# Substitutions in a minibinder against a tyrosine-type recombinase

The surface covered by the binder consisted mostly of strands and loops, with several basic side chains among small hydrophobic patches. It belonged to a tyrosine-type recombinase/integrase from Enterobacterales, and the binder was a 65-residue helical miniprotein. All structures and binding outcomes here were computed from modelled interfaces, not measured.

Target: MKLTDVAVRNAKPDKDNNKIKKLRDGKGLYLYVHPNGSKYWRFRKVINGKETTRALGIYPAVTLAQARNARDEYLASLAKGIDPLHTPKPQIVLFEDVAREWHSRKKGWSELHAQKVLKDLENHIFPILGKRPINEITTMDLLIPLRKMEDKGVLETASRNKQRMNAIMRYAG

Starting binder: SIVRRAERSARRAFLRGDRAGVQRVALRTPDQLAKHAGDPVLSRRLVAAENTAQAYLEELKRREQ

In silico complex, binder last:
Amino acid sequence: MKLTDVAVRNAKPDKDNNKIKKLRDGKGLYLYVHPNGSKYWRFRKVINGKETTRALGIYPAVTLAQARNARDEYLASLAKGIDPLHTPKPQIVLFEDVAREWHSRKKGWSELHAQKVLKDLENHIFPILGKRPINEITTMDLLIPLRKMEDKGVLETASRNKQRMNAIMRYAG
Amino acid sequence: SIVRRAERSARRAFLRGDRAGVQRVALRTPDQLAKHAGDPVLSRRLVAAENTAQAYLEELKRREQ
């Protein structure tokens, strides 16, 4: 059941098949052969009733020996209760976090204009939306600060901040 | 970039608790790796993005227990 360097080098996809071919080396290591001929290594193992799947890299940049070493190191780490491919816990992303990132990446603004833009957001938008998780903000939510600015008679500021909020939401994706 | 889009899609789906959304990102990566196999820098980034999506998926499954 173990692969050889020759078997890996010569592995080809199944003809007339649009599915990934999976060749087993053992101890959770597989060579996946894509229909287009690309080959890459994956680790798959059931641990504590849960299937763990990890990508180990592309052949030939990652050789059979290197893939086996990565598999063995990964298994050793799991036996110690450590997942070396652990992903940092995602943090809640707030509207103001995205807005400040968007602002910092703008090019072509004078320093004075950049400060004005940020101050307008801090004064009129962030008190209402700043601490909201960005993925929870709806189009209707954007109207709240706009109406408040219009009620105060700052119509040019409201119009500019509408364009900025739309740009921020597009930047967030 | 396809890597940033994959990372962003997985993170957003994870924060929503959307297991199917995270799984779609994880399932899409093999095709992307195959398409870009000739670019070792991009390939390494795609591998990292897949592993992040798999870790998110595992965490969501754990929370559903």

Each step was compared with the baseline, meaning the best design up to that point.

## Step 1: glutamine 54 to tyrosine

The binder's Gln54, in helix 3, rested against the target's Thr53. With tyrosine there, predicted binding was essentially unchanged, and the baseline stayed. The ring packed on target Thr53 and Arg54, and its hydroxyl offered a partner for the new hydrogen bond to Arg42. Contacts lost by binder Arg12 and Asn51 may have offset these gains.

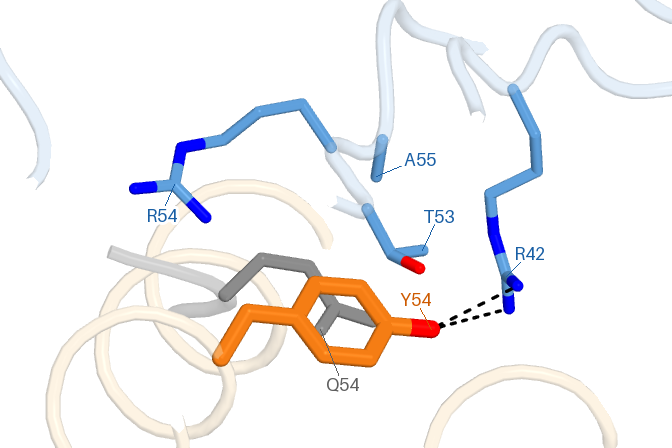
Glutamine 54 (gray) to tyrosine (orange), with target Arg42, Thr53, Arg54 and Ala55 in blue. These views use one predicted model apiece and draw its polar contacts as dashes; a bond that most other predictions lack is treated as absent in the text.

## Step 2: lysine 35 to arginine

Lys35, in the binder's helix 2, only grazed target Asn36. Arginine made no real difference to predicted binding and was not kept. It had the same charge and the same marginal contact, although binder Arg12 lost a hydrogen bond elsewhere.

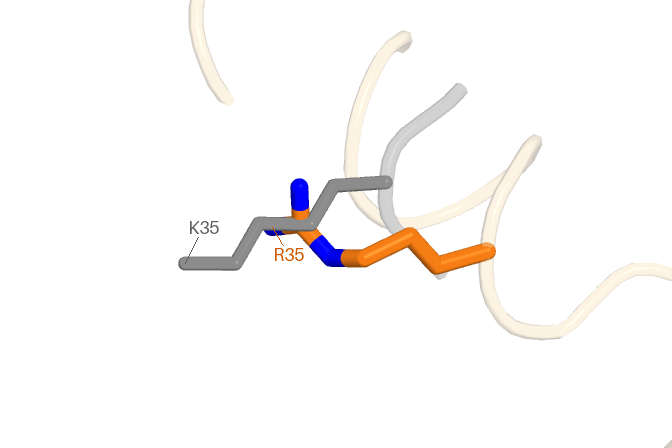
Lysine 35 to arginine, with no target residue near enough to draw.

## Step 3: serine 9 to alanine

Ser9, in binder helix 1, had no consistent contact with the target. Alanine left the modelled interface about as good as before, so serine remained. The new residue had no steady partner either, which probably explained the indifference.

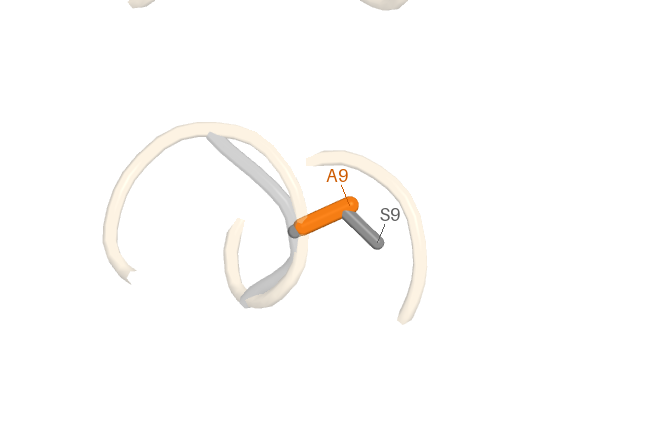
Serine 9 to alanine, with the old binder overlaid on the new pose and no target residue nearby.

## Step 4: valine 47 to threonine

The binder's Val47, in helix 3, packed against target Ala55. The threonine variant was predicted to bind worse and was discarded. It could not be placed reliably on the target. Threonine has nearly valine's shape, so the likely problem was putting a hydroxyl into a nonpolar contact.

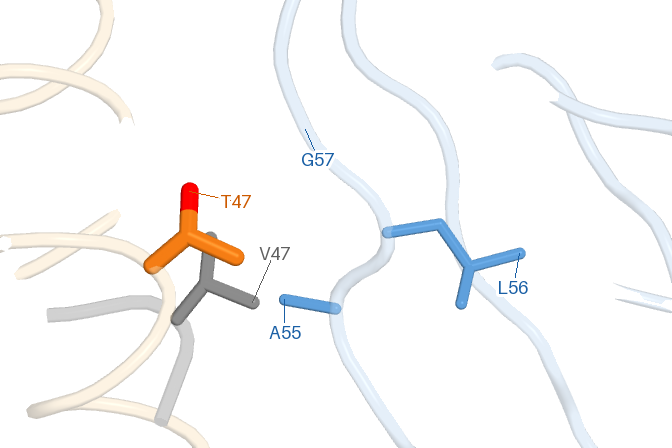
Valine 47 to threonine, beside target Ala55, Leu56 and Gly57.

## Step 5: glutamine 54 to lysine

This substitution placed lysine at binder position 54, where glutamine lay on target Thr53. Predicted binding was reduced, and the baseline stood. No dependable pose emerged, plausibly because the added positive charge was repelled by target Arg42 and Arg54.

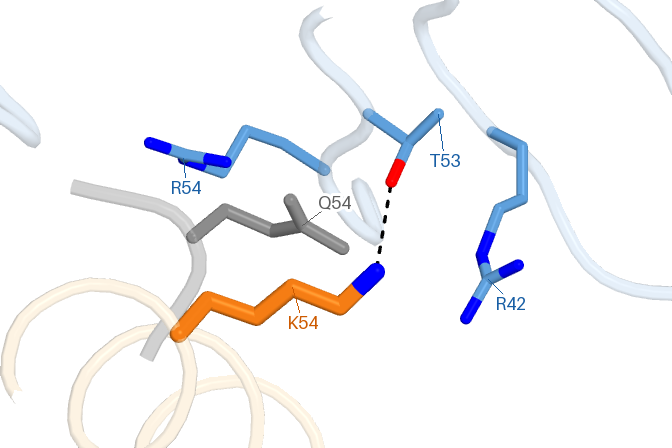
Glutamine 54 to lysine, near target Arg42, Thr53 and Arg54.

## Step 6: glutamate 50 to aspartate and glutamate 58 to leucine

These helix 3 glutamates formed salt bridges, binder Glu50 with target Arg42 and binder Glu58 with target Arg54. With both replaced, the modelled interface deteriorated, and the pair was dropped. The binding geometry became uncertain. Aspartate has less reach and leucine has no charge, so either bridge could have suffered, but the two effects could not be separated.

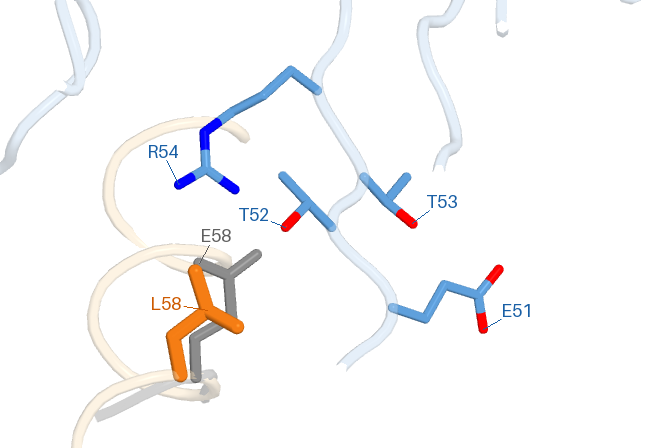
Glutamate 58 to leucine, overlaid on the earlier pose beside target Glu51, Thr52, Thr53 and Arg54.

## Step 7: alanine 34 to arginine

Binder Ala34, in helix 2, packed on target His34 while its backbone hydrogen-bonded to Asn36 and Ser38. Arginine reduced predicted binding and was set aside. The variant had no well-defined placement, perhaps because a long, charged side chain did not fit such a close approach.

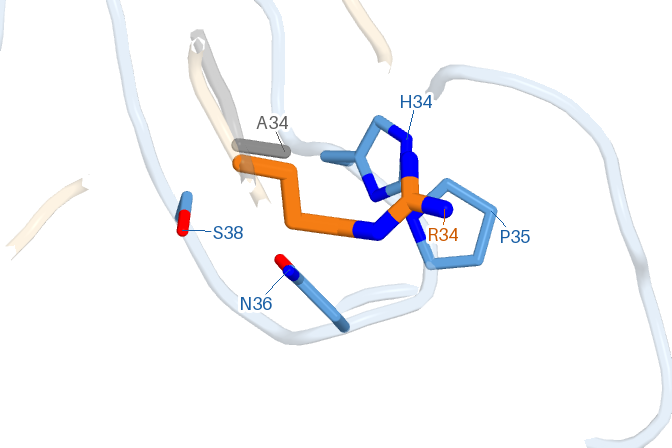
Alanine 34 to arginine, overlaid on the earlier pose near target His34, Pro35, Asn36 and Ser38.

## Step 8: phenylalanine 14 to tyrosine and glutamine 54 to leucine

The binder's Phe14, in helix 1, packed on target Pro90, and its Gln54 on target Thr53. The double variant was predicted to bind better and became the baseline.

Tyr14 only brushed Pro90, whereas Leu54 packed on both Thr53 and Arg54 of the target. Binder Arg16 also gained contact with target Gly173, while binder Arg12 lost a hydrogen bond. Leucine could suit the nonpolar parts of threonine and arginine side chains, but this step alone could not assign the credit.

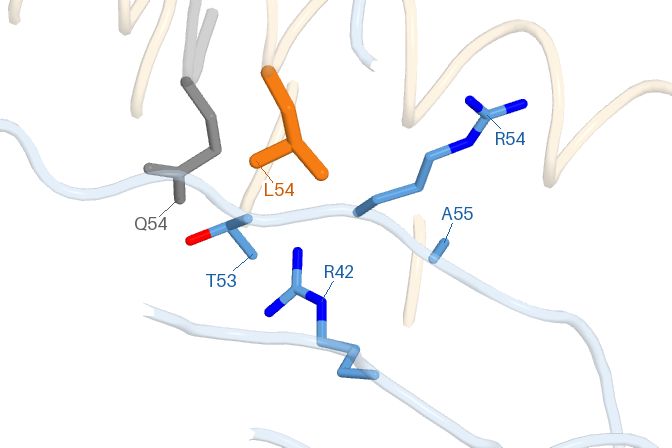
Glutamine 54 to leucine, with target Arg42, Thr53, Arg54 and Ala55.

## Step 9: glutamate 59 to aspartate

Glu59, late in binder helix 3, made only glancing contact with target Pro90. With aspartate the modelled interface improved, and the substitution was carried forward.

Asp59 formed a salt bridge with target Lys89, and the pose shifted. Binder Arg11 and Leu15 now packed on target Pro90, and Leu54 reached target Arg42. Binder Arg8 moved away from the like-charged target Arg105, while contacts with target Val93 and Gly173 were lost. The gain may have reflected this repositioning as much as the bridge.

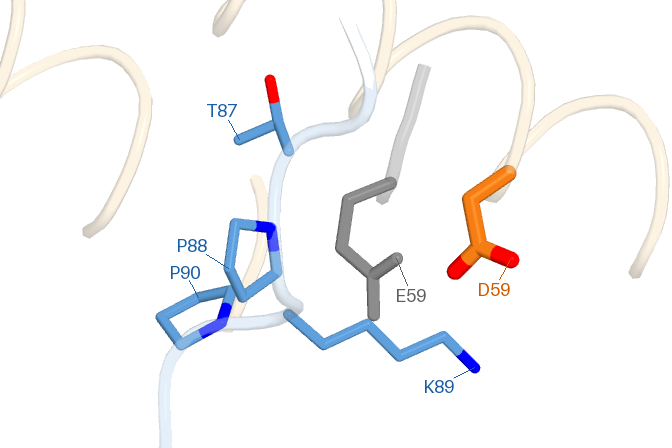
Glutamate 59 to aspartate, alongside target Thr87, Pro88, Lys89 and Pro90.

## Step 10: leucine 54 to arginine

Binder Leu54 now lay against target Arg42, Thr53 and Arg54. Arginine was predicted to bind far worse, so leucine stayed. As with lysine, no trustworthy pose was found, again suggesting repulsion from the two target arginines.

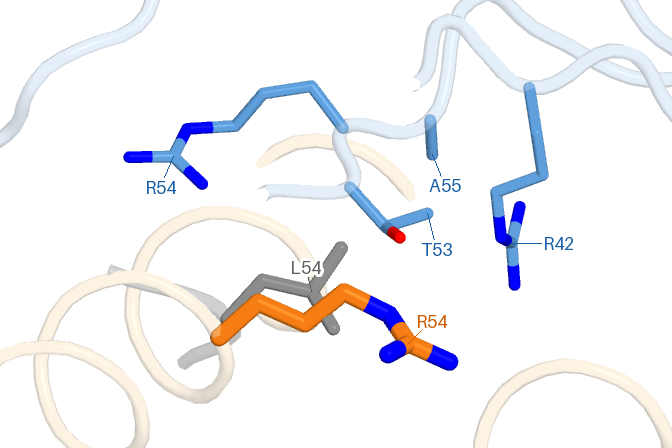
Leucine 54 to arginine, among target Arg42, Thr53, Arg54 and Ala55.

## Step 11: alanine 55 to glutamate

The binder's Ala55, in helix 3, lightly touched target Arg54 and Thr87. Glutamate left predicted binding about level and was not adopted. It nevertheless made a salt bridge with target Arg54 and hydrogen bonds to His86 and the Thr87 backbone. It also approached the acidic target Asp83, which may have cancelled some of the benefit.

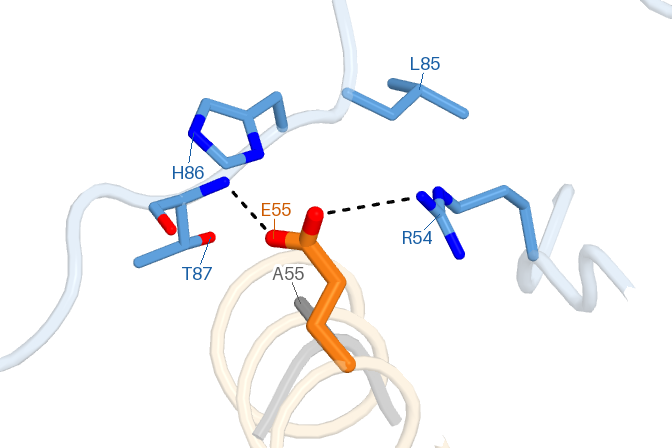
Alanine 55 to glutamate, with target Arg54, Leu85, His86 and Thr87.

## Step 12: proline 30 to glutamate

Pro30, in binder helix 2, packed on target Tyr40. Predicted binding was improved by glutamate, giving a new baseline.

Glu30 kept that packing and added a salt bridge with target Arg42, a hydrogen bond to His34 and a backbone hydrogen bond to Tyr40. Unlike proline, glutamate offers both a negative charge and a backbone NH, and either may have helped. Binder Leu33 also settled on Tyr40, and binder Arg12 hydrogen-bonded to the backbone of target Gly173.

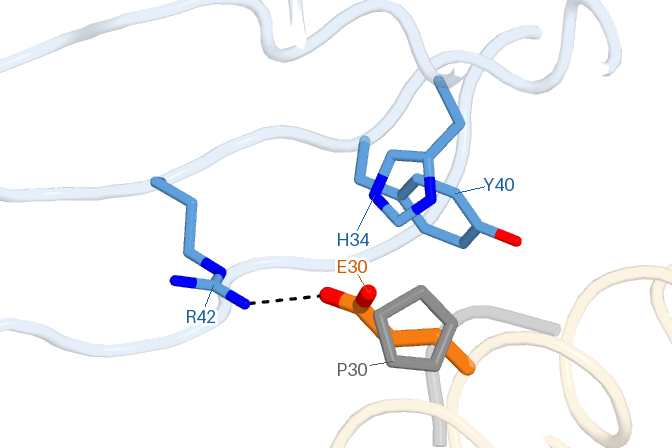
Proline 30 to glutamate, facing target His34, Tyr40 and Arg42.

## Step 13: aspartate 59 to glutamine

In this baseline, binder Asp59 packed against target Lys89. The modelled interface deteriorated with glutamine, and aspartate was retained. Gln59 left Lys89 and merely skimmed target Thr87, while helix 2 rearranged its contacts with target His34 and Tyr40. Since glutamate had also fared worse than aspartate, short length probably mattered here, perhaps along with charge.

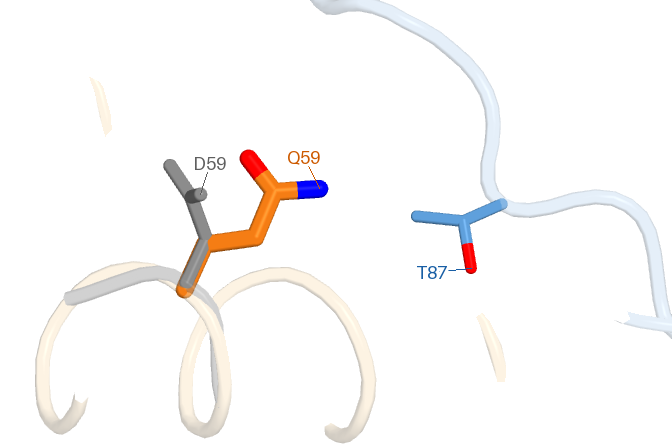
Aspartate 59 to glutamine, near target Thr87, with the old binder overlaid on the new pose.

## Step 14: alanine 55 to glutamate

Binder Ala55, now in a design containing Glu30, had just a faint contact with target Thr87. The glutamate variant was predicted to bind better and became the baseline.

Glu55 again paired with target Arg54 and hydrogen-bonded to His86 and the Thr87 backbone, still close to Asp83. As in step 11, binder Thr52 gained a hydrogen bond to Thr87. Such similar contacts did not explain the different outcomes, though Glu30 may have steadied the pose enough for them to count.

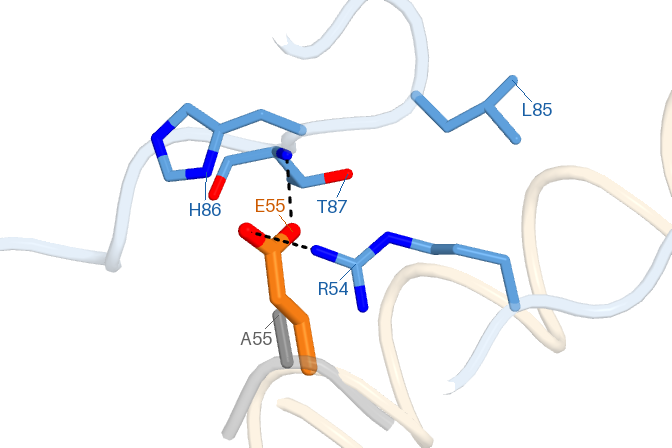
Alanine 55 to glutamate, next to target Arg54, Leu85, His86 and Thr87.

## Step 15: leucine 33 to isoleucine

Leu33, in binder helix 2, packed on target Tyr40 and Ile58. Isoleucine reduced predicted binding and was not kept. It touched the same residues, so the contacts gave no explanation. Its branching near the backbone may have suited the helix less well.

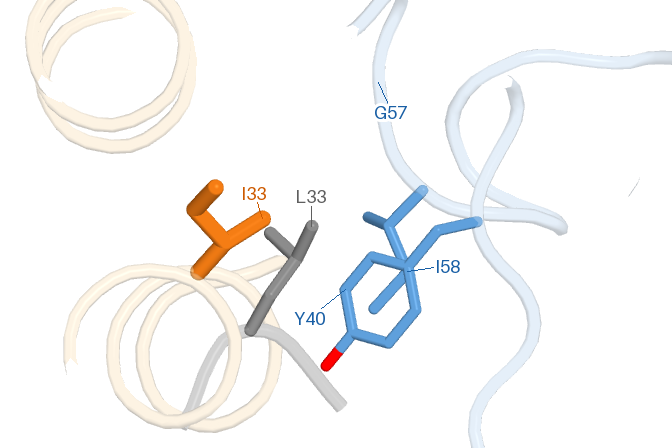
Leucine 33 to isoleucine, by target Tyr40, Gly57 and Ile58.

## Step 16: leucine 54 to histidine

Binder Leu54 by now packed on target Arg42, Thr53, Arg54 and Ala55. Histidine was predicted to bind worse, leaving the baseline intact. Of these partners it kept only Thr53, and binder Arg12 and Glu58 also lost contacts. The flat, polar ring apparently filled this patch less well.

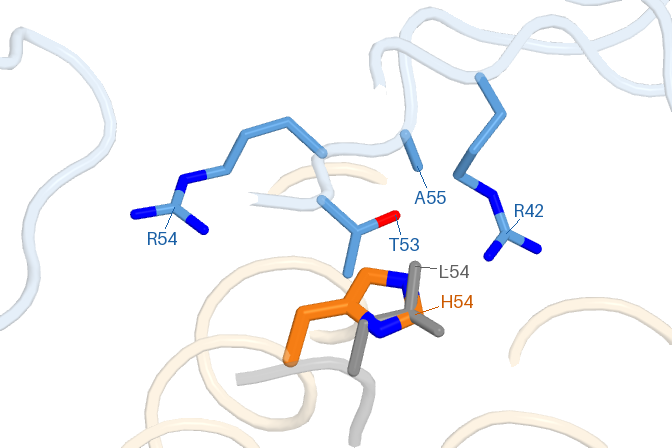
Leucine 54 to histidine, with target Arg42, Thr53, Arg54 and Ala55.

## Step 17: leucine 54 to glutamine

This substitution restored the binder's original glutamine where leucine covered target Arg42 through its side chain and the stretch from Thr53 to Ala55. Predicted binding was sharply reduced, and leucine stayed. Gln54 hardly reached Arg42 and Thr53, and binder Arg12 and Glu58 again lost contacts. The reversal isolated leucine's contribution in this background, most likely through nonpolar packing.

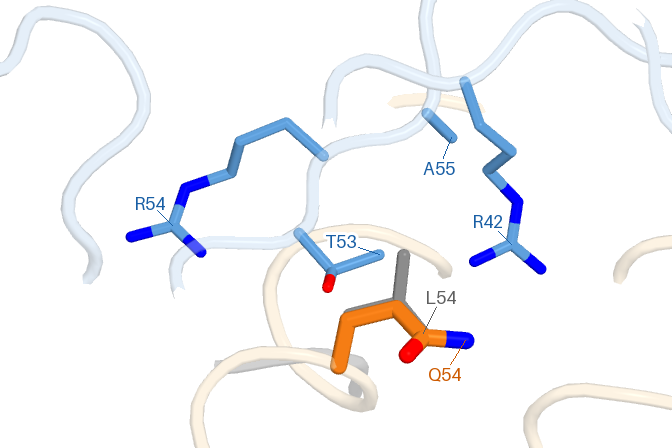
Leucine 54 to glutamine, beside target Arg42, Thr53, Arg54 and Ala55.

## The resulting design

The best design came from step 14 and carried Tyr14, Glu30, Leu54, Glu55 and Asp59. It had a confidently modelled interface and was predicted to bind far better than the starting binder.

Final binder: SIVRRAERSARRAYLRGDRAGVQRVALRTEDQLAKHAGDPVLSRRLVAAENTALEYLEDLKRREQ

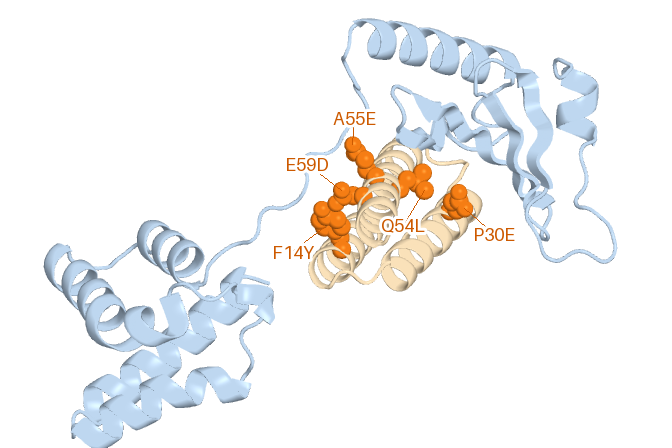
The final complex, with the target pale blue, the binder pale orange and the substituted side chains as orange spheres.

## What this target wants from a binder

The predictions favored acidic side chains facing the target's basic residues: binder Glu30 and Glu50 at Arg42, Glu55 and Glu58 at Arg54, and the short Asp59 at Lys89. Glu55 helped only once Glu30 was present, and Glu50 and Glu58 were tested only together.

Among these charges, the models preferred nonpolar packing. Binder Leu54 suited the patch around target Thr53, Val47 suited target Ala55, and Leu33 suited target Tyr40 and Ile58. Helix 1 covered target Pro90, although Tyr14 was never tested alone, and the substitutions at binder positions 9 and 35 made little difference.

The predictions argued against lysine, arginine, histidine or glutamine at binder position 54, where tyrosine only matched glutamine. They also disfavored threonine at 47, arginine at 34, isoleucine at 33 and the longer glutamate or glutamine at 59.